The target was aspartate 1-decarboxylase.

Target sequence: MLRTMCKSKIRGAVITATMLHYEGSIGIDRKIMAAADMLPWERVQVVNLSNGARLETYVIEEKAGSGIISLKGPAARLGQVGDEVIIISYVAVCEEEAHKLQPKVVRLKAKNKLE

Starting binder sequence: DFPFDENGYSDEFIDEQWETYLEQHGGRVKPSFTREDFARLYREAQKTGDYRRLQAKLKAAVIQ

Folding the sequences together gives this model.
């Protein structure tokens, strides 16, 4: 039996840009992606603490060290600059691996800097 | 690189965000609150990381 488990989570993320007329869904600073074990095109869930919205989308890279976290295309309608979000990635693993899995939790401080 | 330039948020980005802000509030924004006030708040937030202050000021500029 496979279980869908939280693989990684980004906490304390602040949306720094919304770009309705751009391709993509959520742009994330490449350094943050690496810390969170997220790849380009990876499916993530975005939970918006400011308005309660929940969406699933894919990740695209933003310039490393920029602190940019951006909602692009249709996702831009589900938040605004300054909203705090949680970004969660999942993995399907067998039962035995599920009990061993330790999700990677990345916390951001001011300007979306890694803690 | 968009949405930023040497001064933080670019004028192009600010204009887009300003138009969206006005649409969202249906013209209930205080007449005394200008595009330049909006731009200043956005650029301050980018520099300081204090986006909660930005959102509070934008909310306060809306006529209840």
């Amino acid at each position: 039996m496979l279980r869908t488990m939280c693989k990684s989570k980004i906490r304390g993320a602040v949306i720094t840009a919304t770009m309705l007329h751009y391709e993509g869904s959520i742009g994330i600073d490449r350094k943050i992606m690496a810390a969170a074990d997220m790849l380009p095109w990876e499916r993530v869930q975005v939970v918006n603490l400011s308005n309660g919205a929940r969406l699933e989308t894919y990740v695209i890279e933003e310039k490393a060290g920029s602190g940019i976290i951006s909602l692009k295309g249709p996702a831009a309608r589900l938040g605004q600059v300054g909203d705090e979000v949680i970004i969660i990635s999942y993995v399907a693993v067998c039962e035995e691996e599920a009990h061993k899995l330790q999700p990677k939790v990345v916390r951001l401080k001011a300007k979306n800097k890694l803690e | 690189d968009f949405p930023f330039d040497e001064n933080g948020y670019s004028d192009e980005f600010i204009d887009e965000q300003w138009e969206t802000y006005l649409e969202q509030h249906g013209g209930r924004v205080k007449p005394s609150f200008t595009r330049e006030d909006f731009a200043r708040l956005y650029r301050e937030a980018q520099k300081t990381g204090d986006y909660r202050r930005l959102q509070a000021k934008l909310k306060a500029a809306v006529i209840q």

Every structure and binding outcome described here was computed, and none was measured.

With F2Y+L54G swapped in, the first candidate was predicted to bind far more weakly than its parent, the starting design. Binder loop residue F2 had rested against target M19 and Y22, while L54, in the binder's third helix, had grazed target V81. The candidate could not be placed reliably on the target. Glycine may have destabilized the helix, but its effect could not be separated from that of the added hydroxyl.

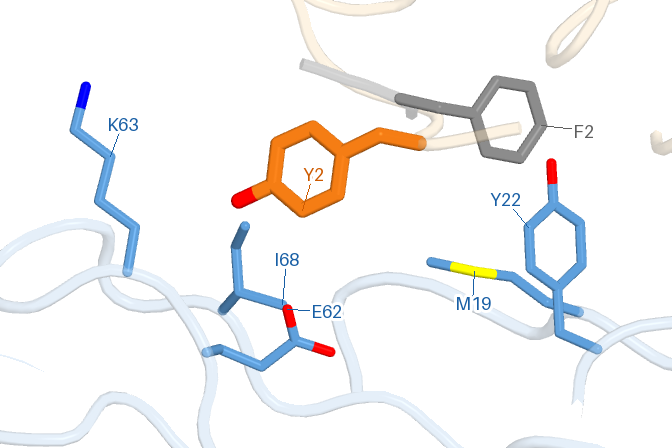
F2Y overlaid on the parent's pose near target M19 and Y22, with the old side chain gray, the new one orange and target residues blue. These views use one predicted model apiece and draw its polar contacts as dashes; a bond that most other predictions lack is treated as absent in the text.

Candidate F4L+Q17N behaved as an improved binder in the prediction. In the binder's first helix, Q17 had hydrogen-bonded to both the backbone and side chain of target T18. The shorter N17 kept the backbone bond and packed against target A17. Binder L4 only brushed target I68, where F4 had packed, and binder Y51 gained contact with target T16. The smaller side chains may have allowed a closer fit. This candidate became the parent.

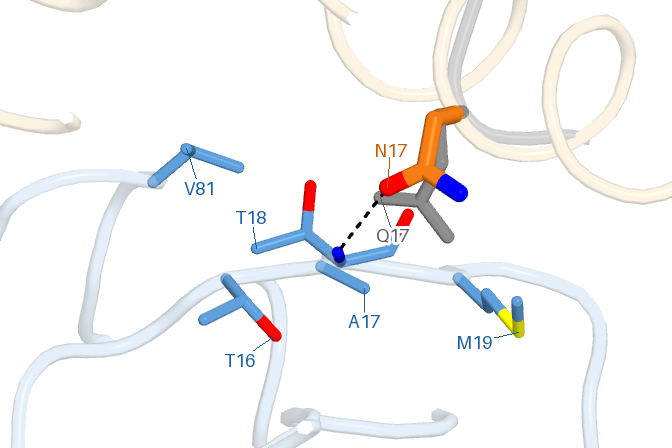
Q17N near target A17 and T18, with the earlier binder overlaid on the new pose.

Applied to this parent, N17Q+T20S was predicted to be detrimental to binding. The restored glutamine kept the bond to the target T18 backbone but lost the packing on A17. Binder T20, a helical turn away, had packed against target T18 and L20 and hydrogen-bonded to their backbones, whereas serine made no lasting contact. A new hydrogen bond from binder E16 to target Y22 evidently did not compensate.

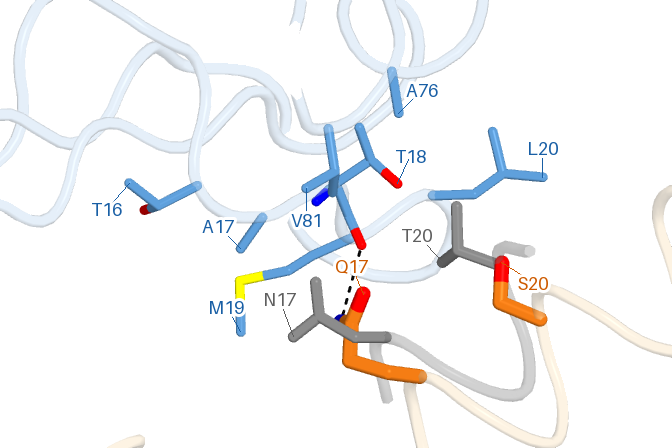
N17Q+T20S near target A17, T18 and L20.

F2W amounted to a gain in predicted binding. In the parent, binder F2 no longer held any steady contact, but tryptophan packed against target M19 and Y22. Its larger ring probably reached the methionine and aromatic side chains more easily. Binder P3 also gained contact with target K63, and binder T20 with target M19. The edit was carried forward alongside F4L+Q17N.

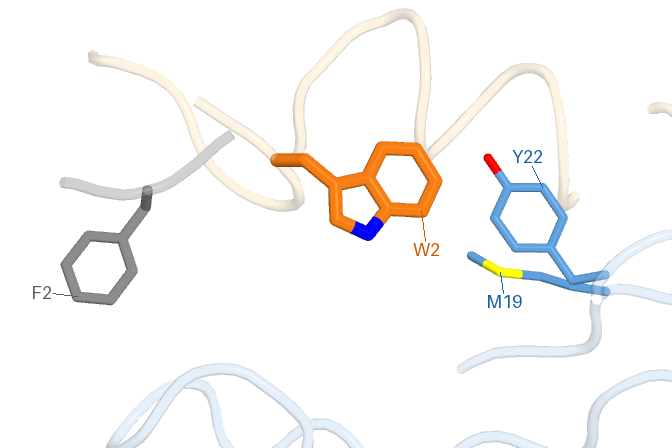
F2W near target M19 and Y22, with the earlier binder overlaid on the new pose.

E16D+Q55R appeared highly detrimental to modelled binding. Binder E16 had lain against target Y22. Q55, in the binder's third helix, had hydrogen-bonded to the target V81 backbone and to D83 while packing on G82. No reliable binding arrangement emerged for the candidate, so either shortening the acid or replacing the neutral amide could have been responsible.

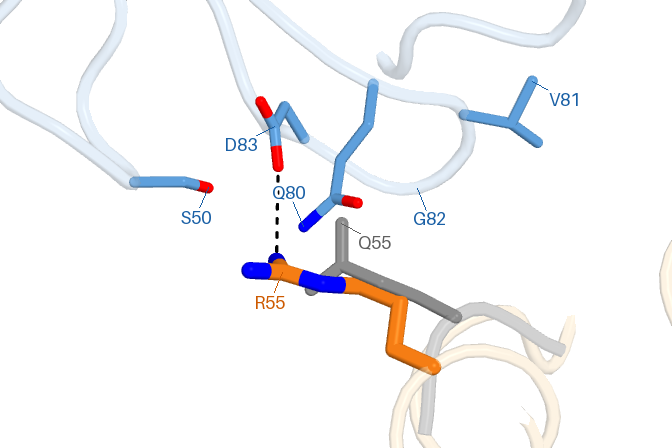
Q55R near target V81, G82 and D83.

For Y42T+R52N, binding was expected to fall sharply. Y42, in the binder's second helix, had hydrogen-bonded to the target T16 backbone, and binder R52 had formed a salt bridge with target E84. Both replacements were polar but probably too short to span those gaps, and asparagine lacked the positive charge. The candidate's position on the target was too uncertain to confirm this.

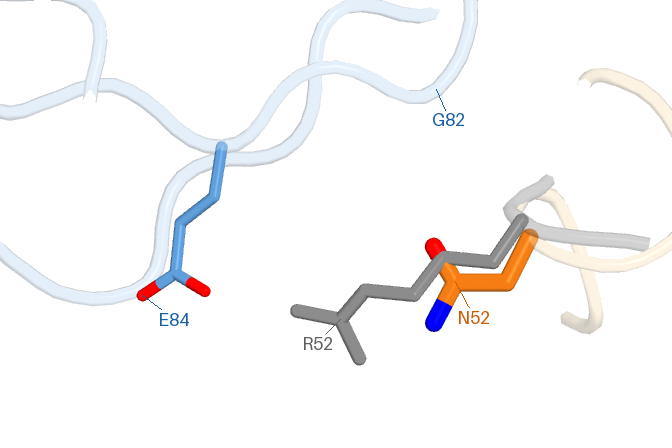
R52N overlaid on the parent's pose near target G82 and E84.

Swapping in T20W+Q24L gave a much weaker predicted binder. Binder T20 had fitted against target T18, M19 and L20, and binder Q24 had hydrogen-bonded to the backbone of target A76 and G79. No dependable complex was obtained. Exposed backbone tends to suit compact polar partners, so a bulky ring and a purely aliphatic side chain were plausibly poor matches.

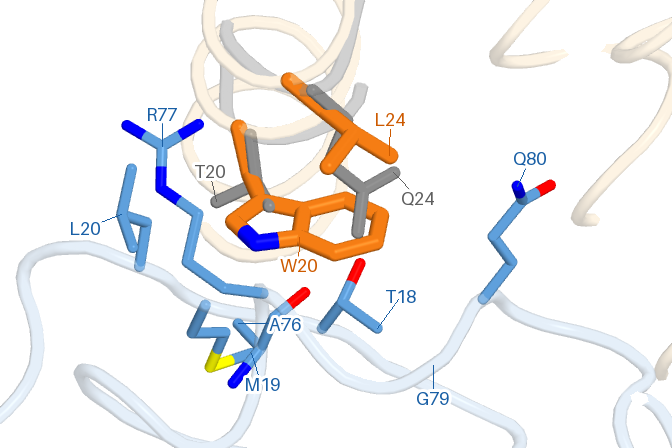
T20W+Q24L overlaid on the parent's pose near target T18, L20, A76 and G79.

Candidate E23D+Y42K was modelled as a severely compromised binder. Binder E23 had packed against target L20 and H21, hydrogen-bonded to H21, and bonded through its own backbone to target R77. Aspartate retained none of this steadily, and lysine did not replace the bond from binder Y42 to target T16. Contacts with target K63 and I68 also disappeared. Keeping the charge at position 23 was therefore not enough to preserve its contacts in this pairing.

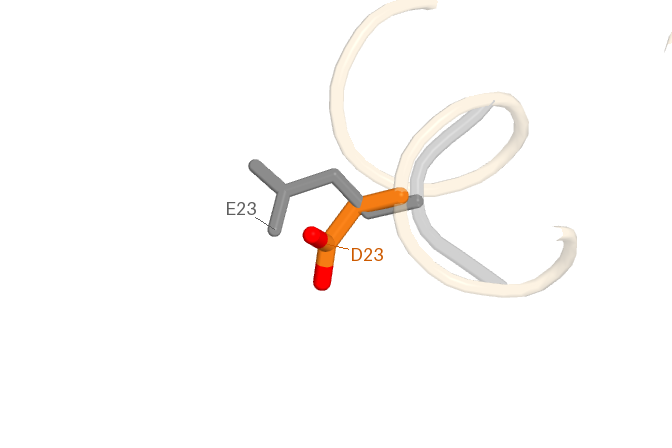
E23D, with the earlier binder overlaid on the new pose and no target residue close enough to draw.

In this parent, T20S+Q55R was predicted to harm binding. This time binder S20 kept the backbone hydrogen bonds and touched target M19, but it lost the packing on T18 and L20, consistent with a role for threonine's methyl group. Binder R55 formed a salt bridge with target D83 and packed on Q80 and G82, yet gave up the bond to the V81 backbone. The new charge pair apparently did not cover these losses.

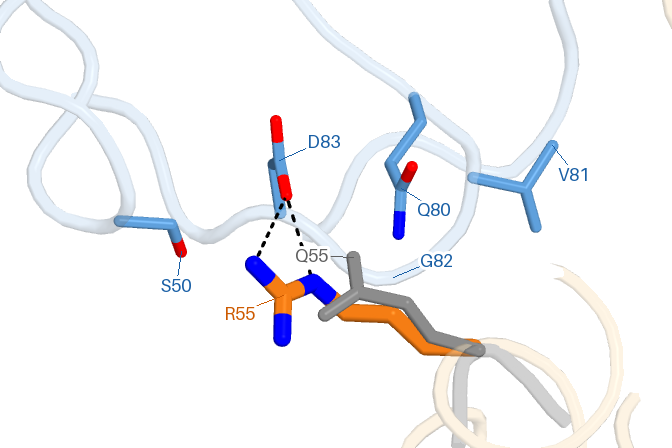
Q55R beside target Q80, V81, G82 and D83.

E23L+Q55R came out as a loss for computed binding. Binder L23 preserved the packing on target L20 and the backbone bond to R77, but lost contact with H21, to which its side chain could offer no hydrogen bond. Binder R55 again exchanged the target V81 bond for a salt bridge with D83. Each edit removed a directional interaction, and either could have contributed.

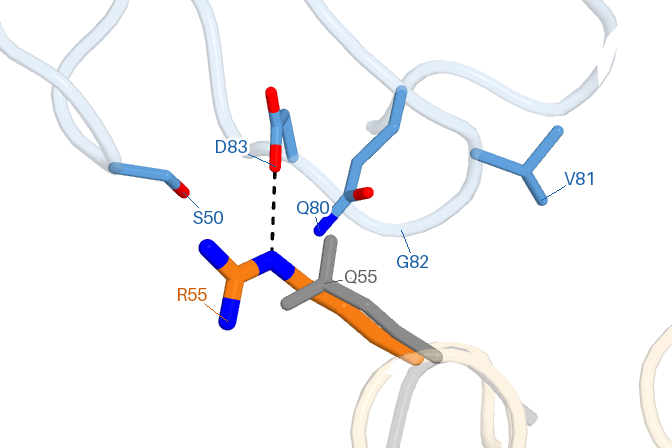
Q55R with target S50, G82 and D83.

R52F+L54Q appeared very damaging to predicted binding. Phenylalanine gave up the salt bridge to target E84 and found no stable partner. Binder Q54 packed against target V81 more fully than leucine had, but across the interface binder T20 lost its bond to the target T18 backbone and binder E16 left target Y22. These distant losses suggested that the edits had disturbed how the whole binder sat.

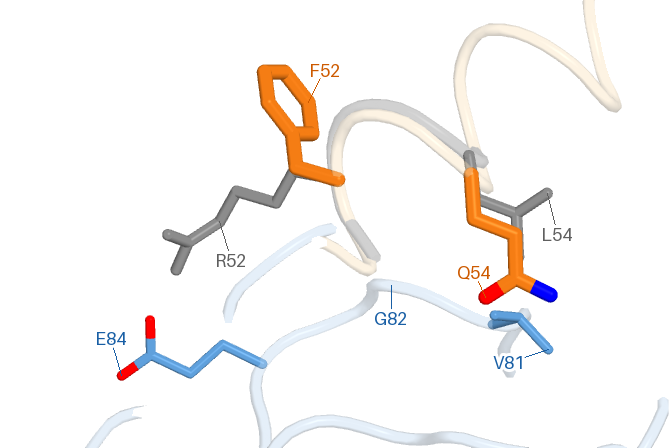
R52F+L54Q near target V81, G82 and E84.

With W2V+R52K, binding was expected to fall. Binder V2 lost target Y22, although it packed against A17, M19, E62 and I68 and bonded through its backbone to E62. Binder K52 kept a positive charge but merely skimmed target G82, without the salt bridge to E84. Binder P3 and F13 also lost packing. Arginine's reach may have mattered as well as its charge, though neither edit was tested alone.

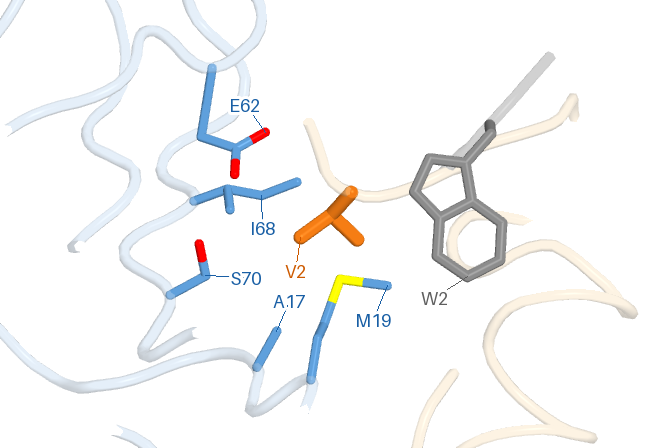
W2V near target A17, M19, E62 and I68, with the earlier binder overlaid on the new pose.

Once Y51W was swapped in, the binder ended up weaker in the prediction. Tryptophan lay against the same target residues as tyrosine: V14, T16 and V81. Elsewhere binder H25 gained a hydrogen bond to target Q80, but binder P3, F13 and T20 lost packing on target K63, I68 and M19, respectively. The local contacts did not explain the result, although the larger ring may have nudged the binder out of its earlier fit.

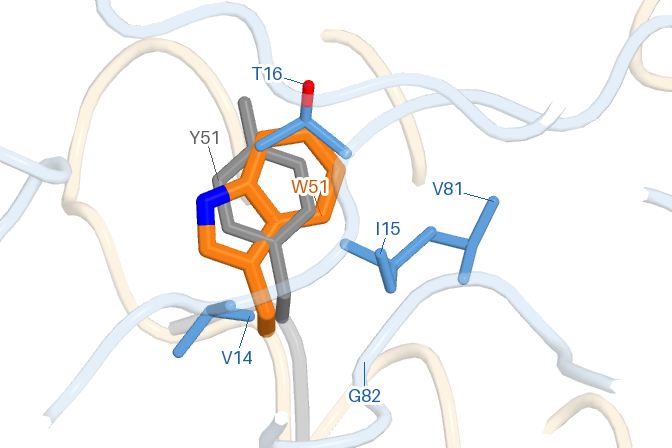
Y51W near target V14, T16 and V81.

Candidate H25Q+Q46Y behaved as an improved binder when modelled. Both binder positions lay at the rim of the interface. Q25 grazed target Q80 as histidine had, and Y46 lightly touched target S66 as well as K111, which glutamine had already brushed. Such marginal contacts offered no clear explanation, and neither edit could be credited alone. Both were carried into the new parent.

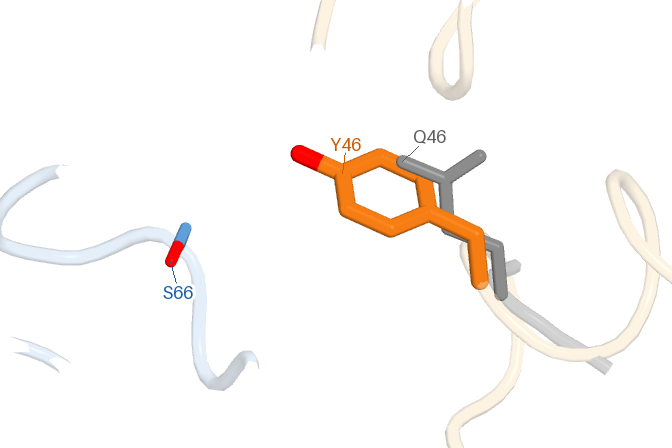
Q46Y near target S66.

Applied to the updated parent, E16D+Q55R was predicted to be strongly detrimental. Binder E16 had packed against target M19 and Y22, whereas the shorter aspartate made only glancing contacts from T18 to H21. Binder R55 packed on target G82 and bonded to its backbone, but lost glutamine's bonds to V81 and D83. The binder shifted on the target, suggesting that the pair did not fit the parent's arrangement.

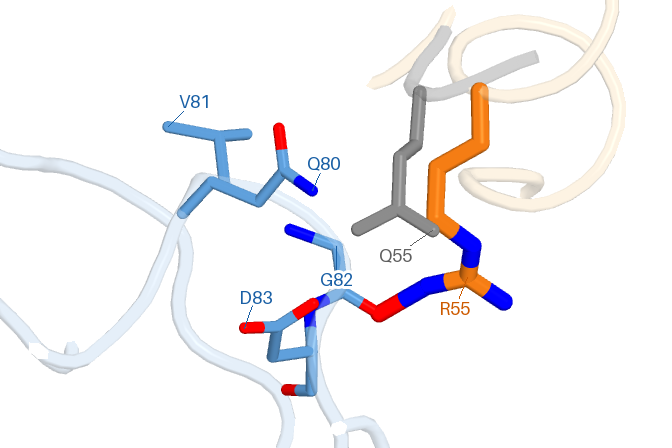
Q55R among target Q80, V81, G82 and D83.

Y51W+Q55R represented a large loss for predicted binding. Binder W51 kept tyrosine's partners and added target G82, while binder R55 paired with target D83 and lost the V81 backbone bond. Between them, binder R52 lost its salt bridge to target E84. Two enlarged side chains on one face of the helix may have crowded out that neighbouring interaction.

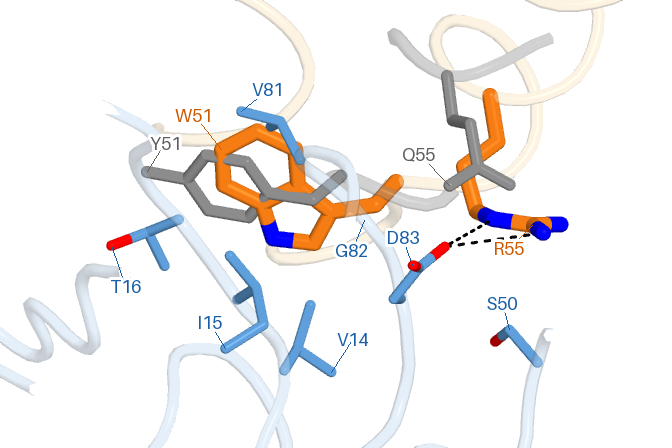
Y51W+Q55R near target V14, T16, V81, G82 and D83.

T20S+Q55R appeared detrimental to computed binding in this parent too. Binder S20 retained the backbone hydrogen bonds but none of threonine's packing on target T18, M19 and L20. Binder R55 hydrogen-bonded to target S50, packed along Q80 to G82 and paired with D83, though again without the V81 backbone bond. Binder Q24 also lost its bond to target A76. Arginine's broad contact seemingly did not make up for the close fits that were lost.

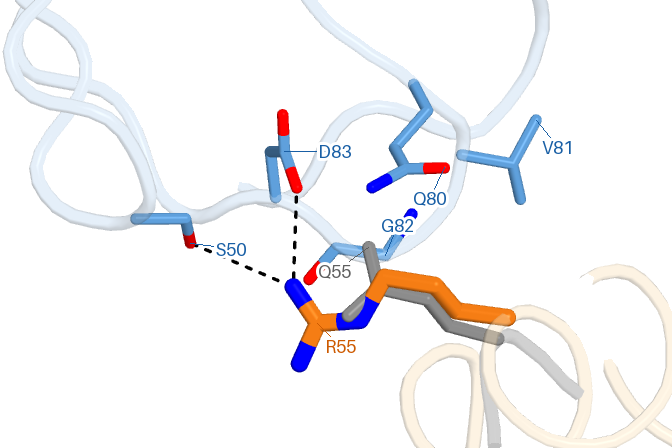
Q55R near target S50, Q80, V81, G82 and D83.

For Y9R+R52L, the prediction was a steep fall in binding. Binder loop residue Y9 had rested on target I68, and binder R52 had paired with target E84. The edits put a charge beside a hydrophobic partner and a hydrophobic group beside a charged one. Either mismatch could have been costly, but the candidate had no trustworthy placement from which to judge.

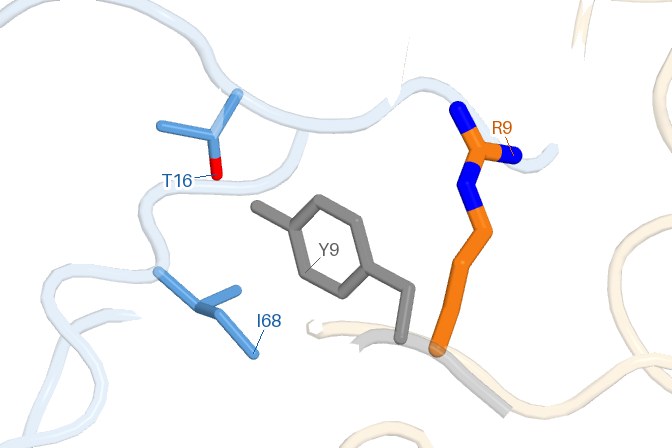
Y9R overlaid on the parent's pose near target T16 and I68.

Introducing Q25Y+T48S left a weaker predicted binder. Binder Y25 turned a faint contact with target Q80 into a hydrogen bond, and binder S48 brushed target K111 as threonine had. Binder Y42 and L54 gained packing on target V81, but binder T20 lost target M19 and binder Q55 lost target G82. The new bond at the rim may have come at the expense of the central fit.

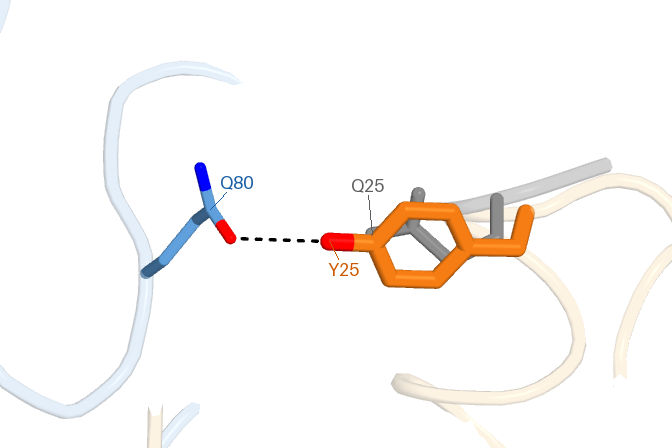
Q25Y near target Q80.

The best design overall carried F2W+F4L+Q17N+H25Q+Q46Y. It was predicted to bind far better than the starting design, and its interface was modelled with confidence.

Final binder sequence: DWPLDENGYSDEFIDENWETYLEQQGGRVKPSFTREDFARLYREAYKTGDYRRLQAKLKAAVIQ

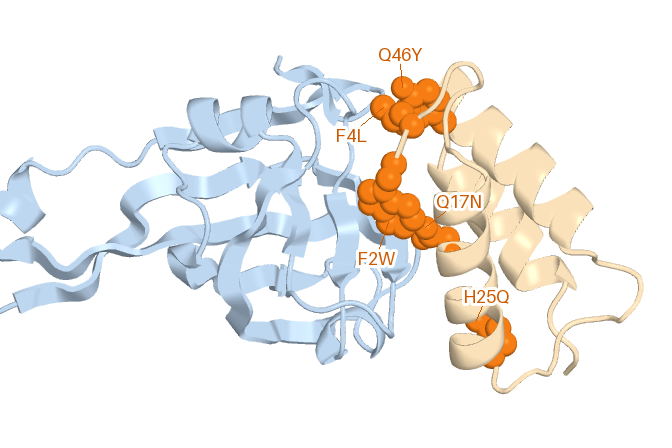
The final complex, with the target pale blue, the binder pale orange and side chains that differ from the start as orange spheres.

The predictions favored a binder whose first helix met the target's exposed backbone with closely fitting polar side chains. Binder N17 bonded to target T18, binder T20 combined hydrogen bonds with packing along target T18 to L20, and binder Q24 reached target A76 and G79. Glutamates at binder positions 16 and 23 had the length to engage target Y22 and H21, respectively. Hydrophobic packing flanked these bonds, with binder W2 and F13 on target M19, binder Y9 and F13 on target I68, and binder L4 against target K63 and S66. Tryptophan at position 2 was the only gain traced to a single edit.

On the other side of the interface, the predictions favored binder Y42 for the target T16 backbone, tyrosine over tryptophan at binder position 51 for target V14, T16 and V81, arginine at 52 for target E84, and glutamine at 55 for target V81 and D83. They disfavored every candidate that replaced binder T20 or R52, shortened E16 or E23, or introduced Q55R, even where that arginine formed a salt bridge. Those edits always came in pairs, so their individual costs remained uncertain, but the pattern argued against trading a fitted hydrogen bond or snug packing for extra bulk or charge.